Designing a nanobody against a Chloroflexota response regulator

The target was a response regulator from Chloroflexota bacteria, possibly a single domain of the full protein.

Target sequence: MSKIMIVDDDHTTVSLLQTLLELDGYDVIVVAKGTEVVNTAEQRTPDAILMDYHLADTDGVTVLKALRAHPTIAHTPVIITSGMDVSDEVMAAGADAFLVKPFEPGELPELFRQYIGE

Starting design, a nanobody of 124 residues: EVQLVESGGGVVQPGGSLRLSCAASGFSISNFNMYWYRQAAGIERELIASIYVGGGTYYVDSVKGRFTISRDNSENTMYLQMNSLRAEDTGLYYCAAREAVIIFSLSRRIGSYWGQGTLVTVSS

Co-folded model of the target and the binder:
């Protein structure tokens, strides 16, 4: 079962995304704090990561740089999402995609299939 | 037709150097994150170096300081300069590309391509 990590501190958003992804057969890993992402990814080995740029404790680019520096996680697809135009910064740091808010959550599982190869 | 074609592999003595090329056709590499992987006999393919759209790079510890990844968007080609080669660097070297995209619609198709590999043998 493919594993998707959601990094977002908004409980309502996380609950919706988790429900939709689980209905489509994904195992979902939820992380609310950016400072916990690398350790959790080491332990849980997600197949892809969806991360909000705006986190309470740090920003998504700082976390992305740490992921890209990690020997076993550096290849993991990372999608950064925001309603603000930070795409240049995000892409320069090595994100696979910048997903512009708002987006249709029901189509998100198909996007992940392109990265995971199912 | 979309292709990634590696070249530059060969036989070299320990301590020697090789420069690998990954030429793309049918698409522009300018909006792609680009990767070098290697596969030794009986082992899973491993990521060894990355170069992102913005120019940032990543290297695994075993090649850091010895290998240099680079890209020339005007020649649509990525390179891997390999110096101070060791026997454990022997393997099949693949390039790969994955489109770095700004997504406004979740139905967007993402480009993802692999080369066929080029063989590097380091032996005395």
């Amino acid at each position: 079962m493919s594993k998707i990590m959601i990094v977002d501190d908004d409980h309502t958003t996380v609950s919706l995304l988790q429900t939709l992804l689980e209905l489509d057969g994904y195992d979902v890993i939820v992380v609310a704090k950016g400072t916990e992402v690398v350790n959790t990814a080491e332990q849980r080995t997600p197949d892809a990561i969806l991360m909000d740029y705006h986190l309470a404790d740090t920003d998504g680019v700082t976390v992305l740089k740490a992921l890209r520096a990690h020997p076993t996680i550096a290849h993991t697809p990372v999608i950064i999402t925001s309603g603000m135009d930070v795409s240049d910064e995000v892409m320069a740091a090595g994100a696979d995609a910048f997903l512009v808010k708002p987006f249709e959550p029901g189509e998100l599982p198909e996007l992940f299939r392109q990265y995971i190869g199912e | 037709e979309v292709q990634l074609v590696e070249s530059g592999g060969g036989v070299v003595q320990p301590g020697g150097s090789l420069r690998l090329s990954c030429a793309a056709s049918g698409f522009s590499i300018s909006n792609f994150n680009m990767y070098w992987y290697r596969q030794a006999a009986g082992i899973e393919r491993e990521l060894i170096a990355s170069i992102y759209v913005g120019g940032g790079t990543y290297y695994v510890d075993s090649v850091k300081g010895r290998f240099t990844i680079s890209r020339d968007n005007s020649e649509n080609t990525m390179y891997l300069q390999m110096n101070s080669l060791r026997a454990e660097d022997t393997g099949l070297y693949y390039c790969a590309a994955r489109e770095a995209v700004i997504i406004f619609s979740l139905s967007r198709r993402i480009g993802s391509y692999w080369g066929q590999g080029t063989l590097v043998t380091v032996s005395s």

The site centered on a target strand running from Ala97 to Val100. On one side lay a helix bearing Leu111, Gln114 and Tyr115, and on the other lay Arg68, Ala74, His75 and Gly94. The nanobody's third binding loop, CDR3, paired with the strand and covered the helix, while CDR2 met the other side. Residues are numbered sequentially along each chain, not by an antibody scheme.

All structures were computer models, and all effects on binding were predicted from them rather than measured. Each mutant was made from the running best, initially the starting design.

1. Ile102Val shortened a CDR3 side chain that rested against the target's Ser87 and Phe98. Relative to the running best, the predicted affinity was neither clearly raised nor lowered, and the edit was not kept. Valine held on to Phe98 but lost Ser87, which suggested that the serine contact contributed little.

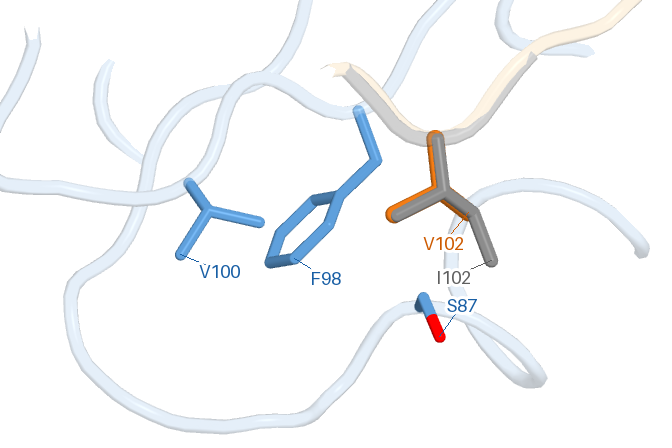
Ile102Val is shown with the old side chain in gray, the new one in orange, and target Ser87, Phe98 and Val100 in blue. The close-ups each come from a single predicted structure, whose polar contacts are dashed; the discussion ignores those that don't recur across predictions.

2. Gly54Ile added a branched side chain in CDR2, where glycine had only grazed the target's Met91 and Ala92. In the prediction, it seemed to disfavor complex formation. Isoleucine settled against Ala92, but the binder's Ile110 lost contact with target Leu111. A bulky hydrophobic group here may have shifted how the nanobody sat.

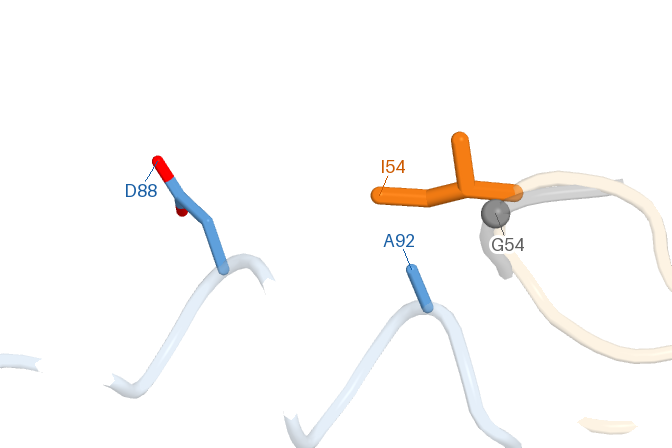
Gly54Ile is shown beside target Asp88 and Ala92.

3. Val101Leu altered a CDR3 residue that formed backbone hydrogen bonds with the target's Asp96 and Phe98 and leaned on its Ala97. Weaker binding was computed. The hydrogen bonds survived, but the Ala97 contact did not. Binder Leu106 also lost target Phe103 and Leu108, and binder Ile110 lost target Leu111, so the longer side chain probably disturbed the fit of the loop.

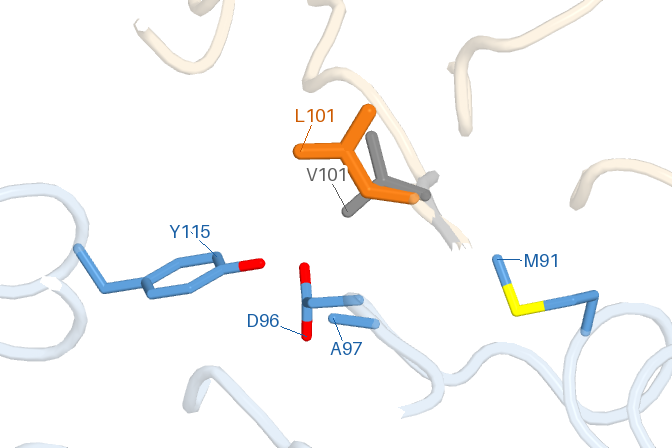
Val101Leu is shown with target Met91, Asp96, Ala97 and Tyr115.

4. Consider Ser28Thr, at a CDR1 position that made no consistent contact with the target. The predicted affinity stayed about the same, and serine was retained. Threonine made no lasting contact either, as one would expect of a conservative edit outside the interface.

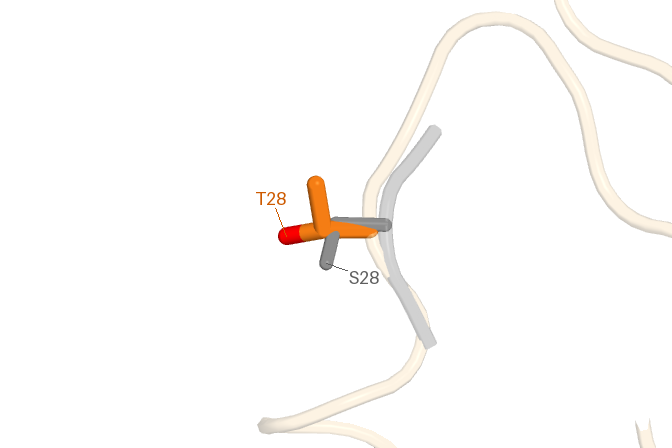
Ser28Thr is shown with no target residue near enough to draw.

5. Ala100Met enlarged a CDR3 residue that just brushed the target's Met91, Ala95 and Asp96. As modelled, it seemed to disfavor complex formation. Methionine pressed against target Met91, Ala95, Ala97 and Phe98, and binder Phe104 reached target Met84. However, binder Ile102 lost target Ser87, and binder Leu106 lost target Leu99 and Phe103. The local gain apparently cost more useful packing further along the loop.

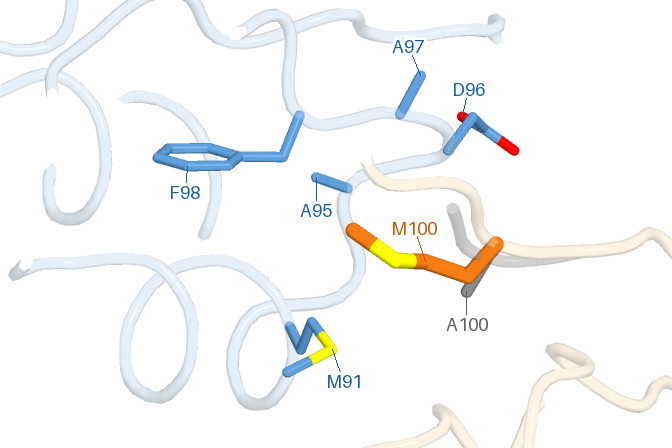
Ala100Met is shown among target Met91, Ala95, Asp96, Ala97 and Phe98.

6. Ala100Arg/Phe104Tyr replaced the same alanine together with a CDR3 phenylalanine that lay against target Val100. Far weaker binding was computed, and no reliable arrangement of the complex emerged. Arginine may have crowded the paired strands, but the effects of the two edits could not be separated.

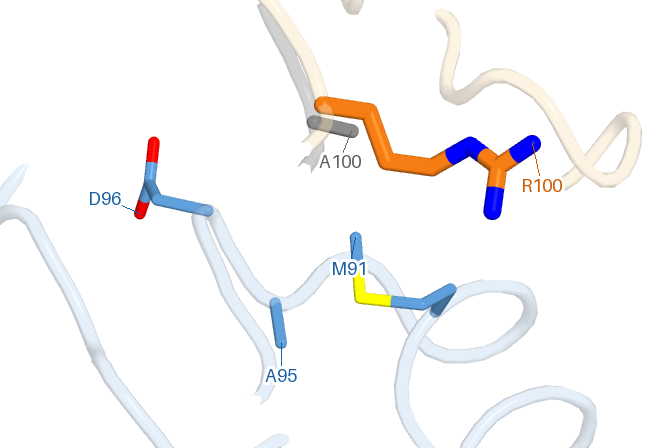
Ala100Arg is shown with target Met91, Ala95 and Asp96.

7. Consider Ile110Met, in CDR3. Isoleucine nestled against the target's Leu111, Gln114 and Tyr115, and its backbone hydrogen-bonded to Gln114. The predicted affinity was greatly lowered. The mutant could not be placed on the target with confidence, leaving no contacts to interpret. Both residues are hydrophobic, so isoleucine's branched, less flexible shape may have been what suited this helix.

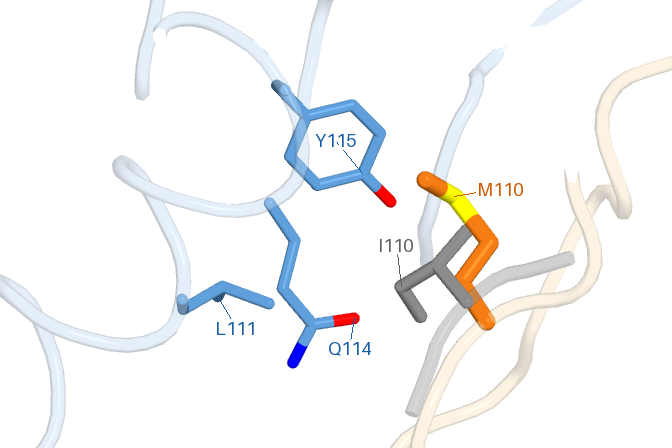
Ile110Met is shown with target Leu111, Gln114 and Tyr115.

8. Arg108Tyr put an aromatic ring at a CDR3 position whose backbone hydrogen-bonded to target Gln114. Relative to the running best, it was predicted to disfavor complex formation. That bond remained, but binder Leu106 lost target Leu108, and binder Ile110 lost target Leu111. The ring probably acted indirectly, through the way the loop presented these neighbors.

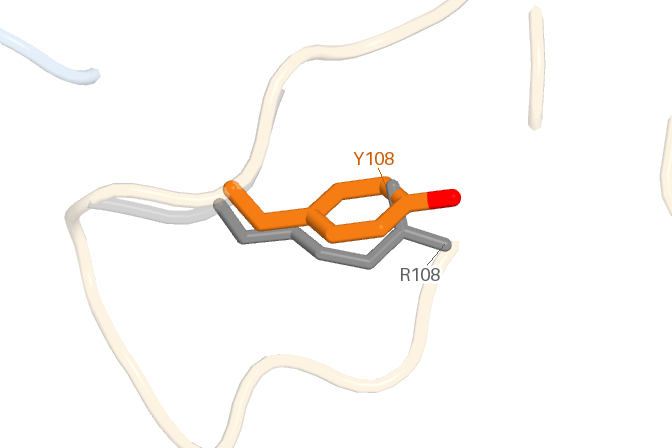
Arg108Tyr is shown with no target residue within drawing range.

9. Tyr52Asp replaced a CDR2 ring that lay against the target's Arg68 and Gly94. Much weaker binding was computed, with no trustworthy model of the complex. An acid near an arginine might look attractive, but aspartate was perhaps too short to replace the packing that tyrosine supplied.

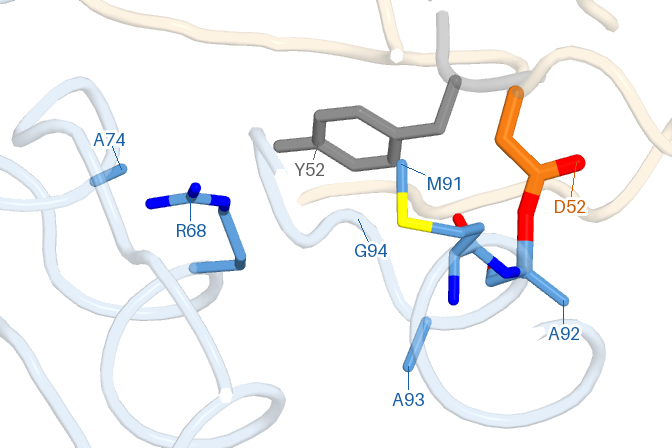
Tyr52Asp is shown with target Arg68, Ala74 and the stretch from Met91 to Gly94.

10. Consider Arg108Lys, again at the binder position that held target Gln114 through its backbone. The predicted affinity was essentially unchanged, and arginine stayed. Lysine preserved the hydrogen bond. Set beside the tyrosine mutant, this suggested that a flexible, positively charged side chain suited the loop here.

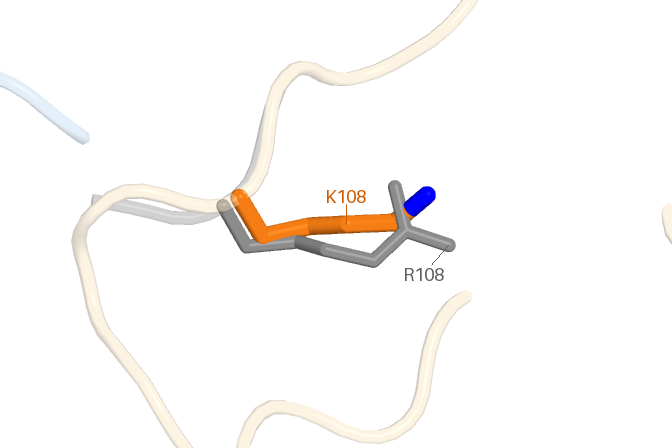
Arg108Lys is shown with no target residue close enough to appear.

11. Arg108Gln/Ile110Ser changed both CDR3 residues whose backbones bonded to target Gln114, including the isoleucine that covered target Leu111 and Tyr115. In the model, the pair seemed to disfavor complex formation. The backbone bonds persisted and serine added a hydrogen bond to Gln114, but the isoleucine's packing vanished. That loss was the likely cause, although neither edit was tested alone.

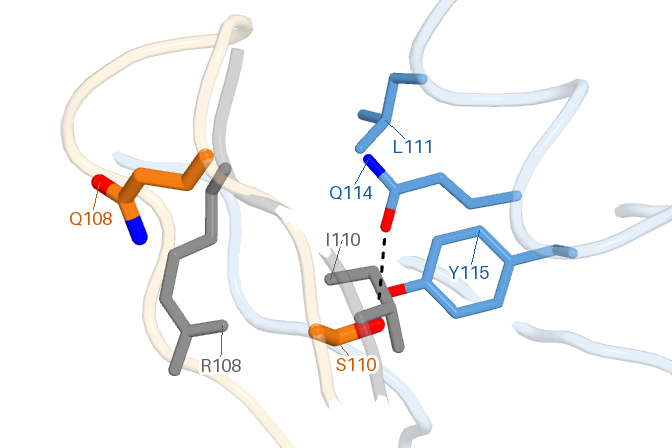
Arg108Gln/Ile110Ser is shown with target Leu111, Gln114 and Tyr115.

12. Tyr35Arg/Gly54Glu introduced charges at a CDR1 tyrosine that skimmed target Asp96 and at the CDR2 glycine near target Met91 and Ala92. Weaker binding was computed. Arginine only grazed the target's His75 and Asp96, and glutamate its Ala92 and Gly94. Binder Tyr58 gained target His75, and binder Arg109 formed a salt bridge with target Glu110. Against this, binder Arg98 lost its salt bridge to target Asp96, and binder Asn33 and Val101 lost target Ala95 and Ala97, respectively. The new arginine may have upset the polar contacts around Asp96, though it was not tested alone.

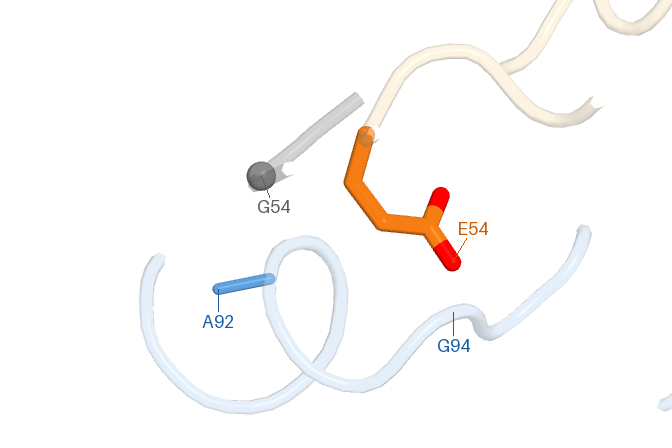
Gly54Glu is shown beside target Ala92 and Gly94.

13. Consider Tyr58Phe/Ser107Pro. The CDR2 tyrosine rested on target Ala74, and the CDR3 serine scarcely reached target Glu107. The predicted affinity was greatly raised, and this mutant became the running best. Phenylalanine kept Ala74 and added target Pro71, while the new proline sat against Glu107. Removing the hydroxyl may have let the ring fit the target loop better, and proline may have stiffened CDR3 in its bound shape. Neither edit could be given the credit individually.

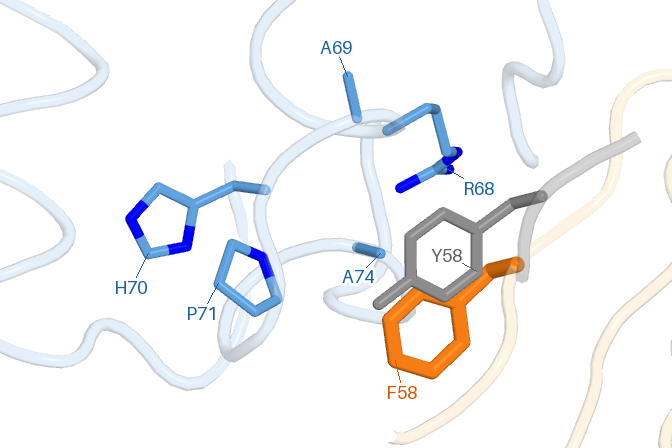
Tyr58Phe is shown with target Arg68, Ala69, His70, Pro71 and Ala74.

14. Asn33Met/Arg98Val made two polar residues hydrophobic. In CDR1, Asn33 had hydrogen-bonded to the backbone of target Ala95. In CDR3, Arg98 had formed a salt bridge with target Asp96 and leaned on target Tyr115. The pair was predicted to strongly disfavor complex formation. The nanobody adopted a different placement, with methionine on the target's Gly106 and Pro109 and valine on its Leu23. One or both polar residues had probably helped to fix the original orientation.

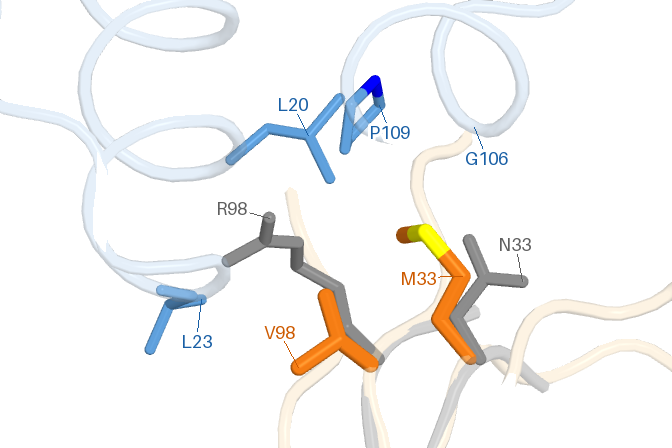
Asn33Met/Arg98Val is shown with the previous binder overlaid on the new placement, near target Leu20, Leu23, Gly106 and Pro109.

15. Tyr52Arg replaced the CDR2 tyrosine, which in the running best touched the target's Arg68 and Gly94 and hydrogen-bonded to the backbone of its Ala74. Tighter binding was computed, and the edit was carried forward. Arginine kept the Ala74 bond and lay against Arg68 despite their like charges. Binder Phe58 moved from target Pro71 to Thr72 and His75, and binder Ile102 gained target Met91, while binder Asn33 and Val101 lost target Ala95 and Ala97, respectively. Given the aspartate result, reach and hydrogen-bond donation seemed to matter more than charge pairing, though the contacts did not fully explain the gain over tyrosine.

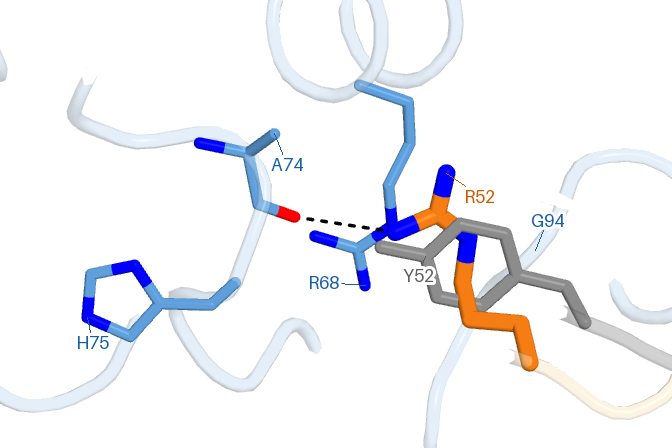
Tyr52Arg is shown with target Arg68, Ala74, His75 and Gly94.

16. Consider Gly54Glu alone, at a CDR2 glycine that by now had no persistent target contact. The predicted affinity was raised, and the edit joined the running best. Glutamate lay against the target's Ala92 and Gly94, while binder Ile102 lost target Met91. Unlike isoleucine, glutamate is unbranched near the backbone and may have fitted this surface with its charge left in water. Its earlier appearance, in a mutant predicted to bind more weakly, had been alongside Tyr35Arg and without the binder's nearby Arg52, so context plausibly mattered.

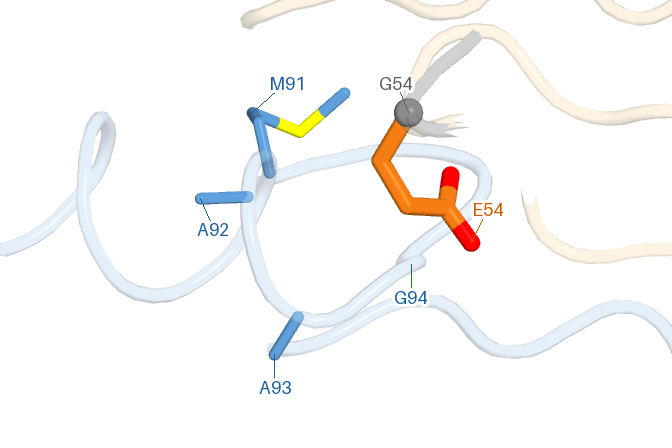
Gly54Glu is shown with target Met91, Ala92, Ala93 and Gly94.

17. Ile110Pro replaced the CDR3 isoleucine that covered the target's Leu111, Gln114 and Tyr115 and bonded to Gln114 through its backbone. In the prediction, it seemed to disfavor complex formation, and it was not kept. Proline preserved the packing, but the backbone bonds from binder positions 108 and 110 to Gln114 disappeared. Binder Arg98 traded its salt bridge with target Asp96 for a bond to the Gln114 backbone, and packing along the strand shifted. Proline has no backbone amide hydrogen to donate, which may have started this rearrangement.

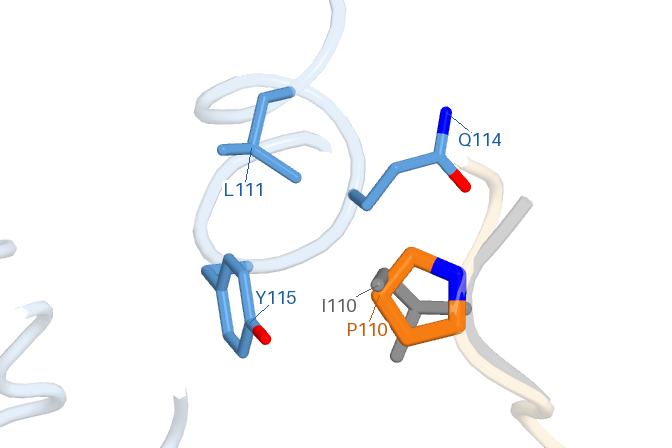
Ile110Pro is shown with target Leu111, Gln114 and Tyr115.

The best design overall was mutant 16, which carried Tyr52Arg/Gly54Glu/Tyr58Phe/Ser107Pro. It was predicted to bind far better than the starting design, and its interface was modelled with confidence.

Final sequence: EVQLVESGGGVVQPGGSLRLSCAASGFSISNFNMYWYRQAAGIERELIASIRVEGGTFYVDSVKGRFTISRDNSENTMYLQMNSLRAEDTGLYYCAAREAVIIFSLPRRIGSYWGQGTLVTVSS

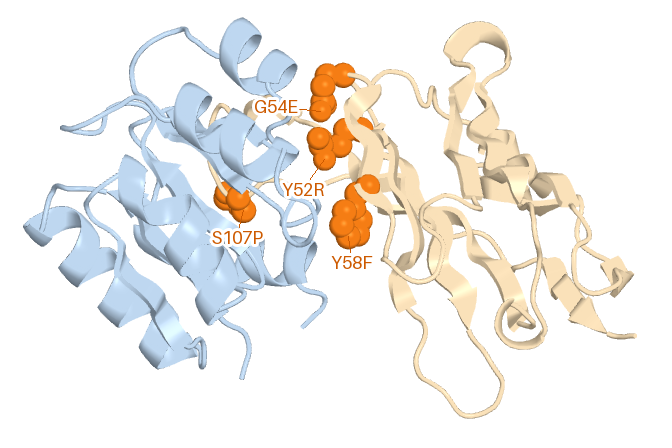
The final complex is shown with the target in pale blue, the binder in pale orange, and the side chains that differ from the start as orange spheres.

Against this target, the predictions favored a CDR3 whose Val101 and Ile103 paired backbone to backbone with the target's Asp96, Phe98 and Val100. Hydrophobic side chains at binder positions 102, 103, 104 and 106 covered the strand and its surroundings. Branched Ile110 fitted the target helix, and the backbones of binder residues 108 and 110 held target Gln114, with arginine or lysine acceptable at 108. The binder's Asn33 and Arg98 supplied polar partners for target Asp96.

In CDR2, the predictions favored a long hydrogen-bond donor at 52 and, with arginine there, glutamate at 54. Phenylalanine at binder position 58 and proline at 107 were favored as a pair. They disfavored larger side chains at binder positions 100 and 101, aspartate at 52, isoleucine at 54, tyrosine at 108, hydrophobic residues at 33 and 98 together, and every mutant that replaced Ile110. New contacts seemed worth little when they cost the existing fit of CDR3 along the target's strand and helix.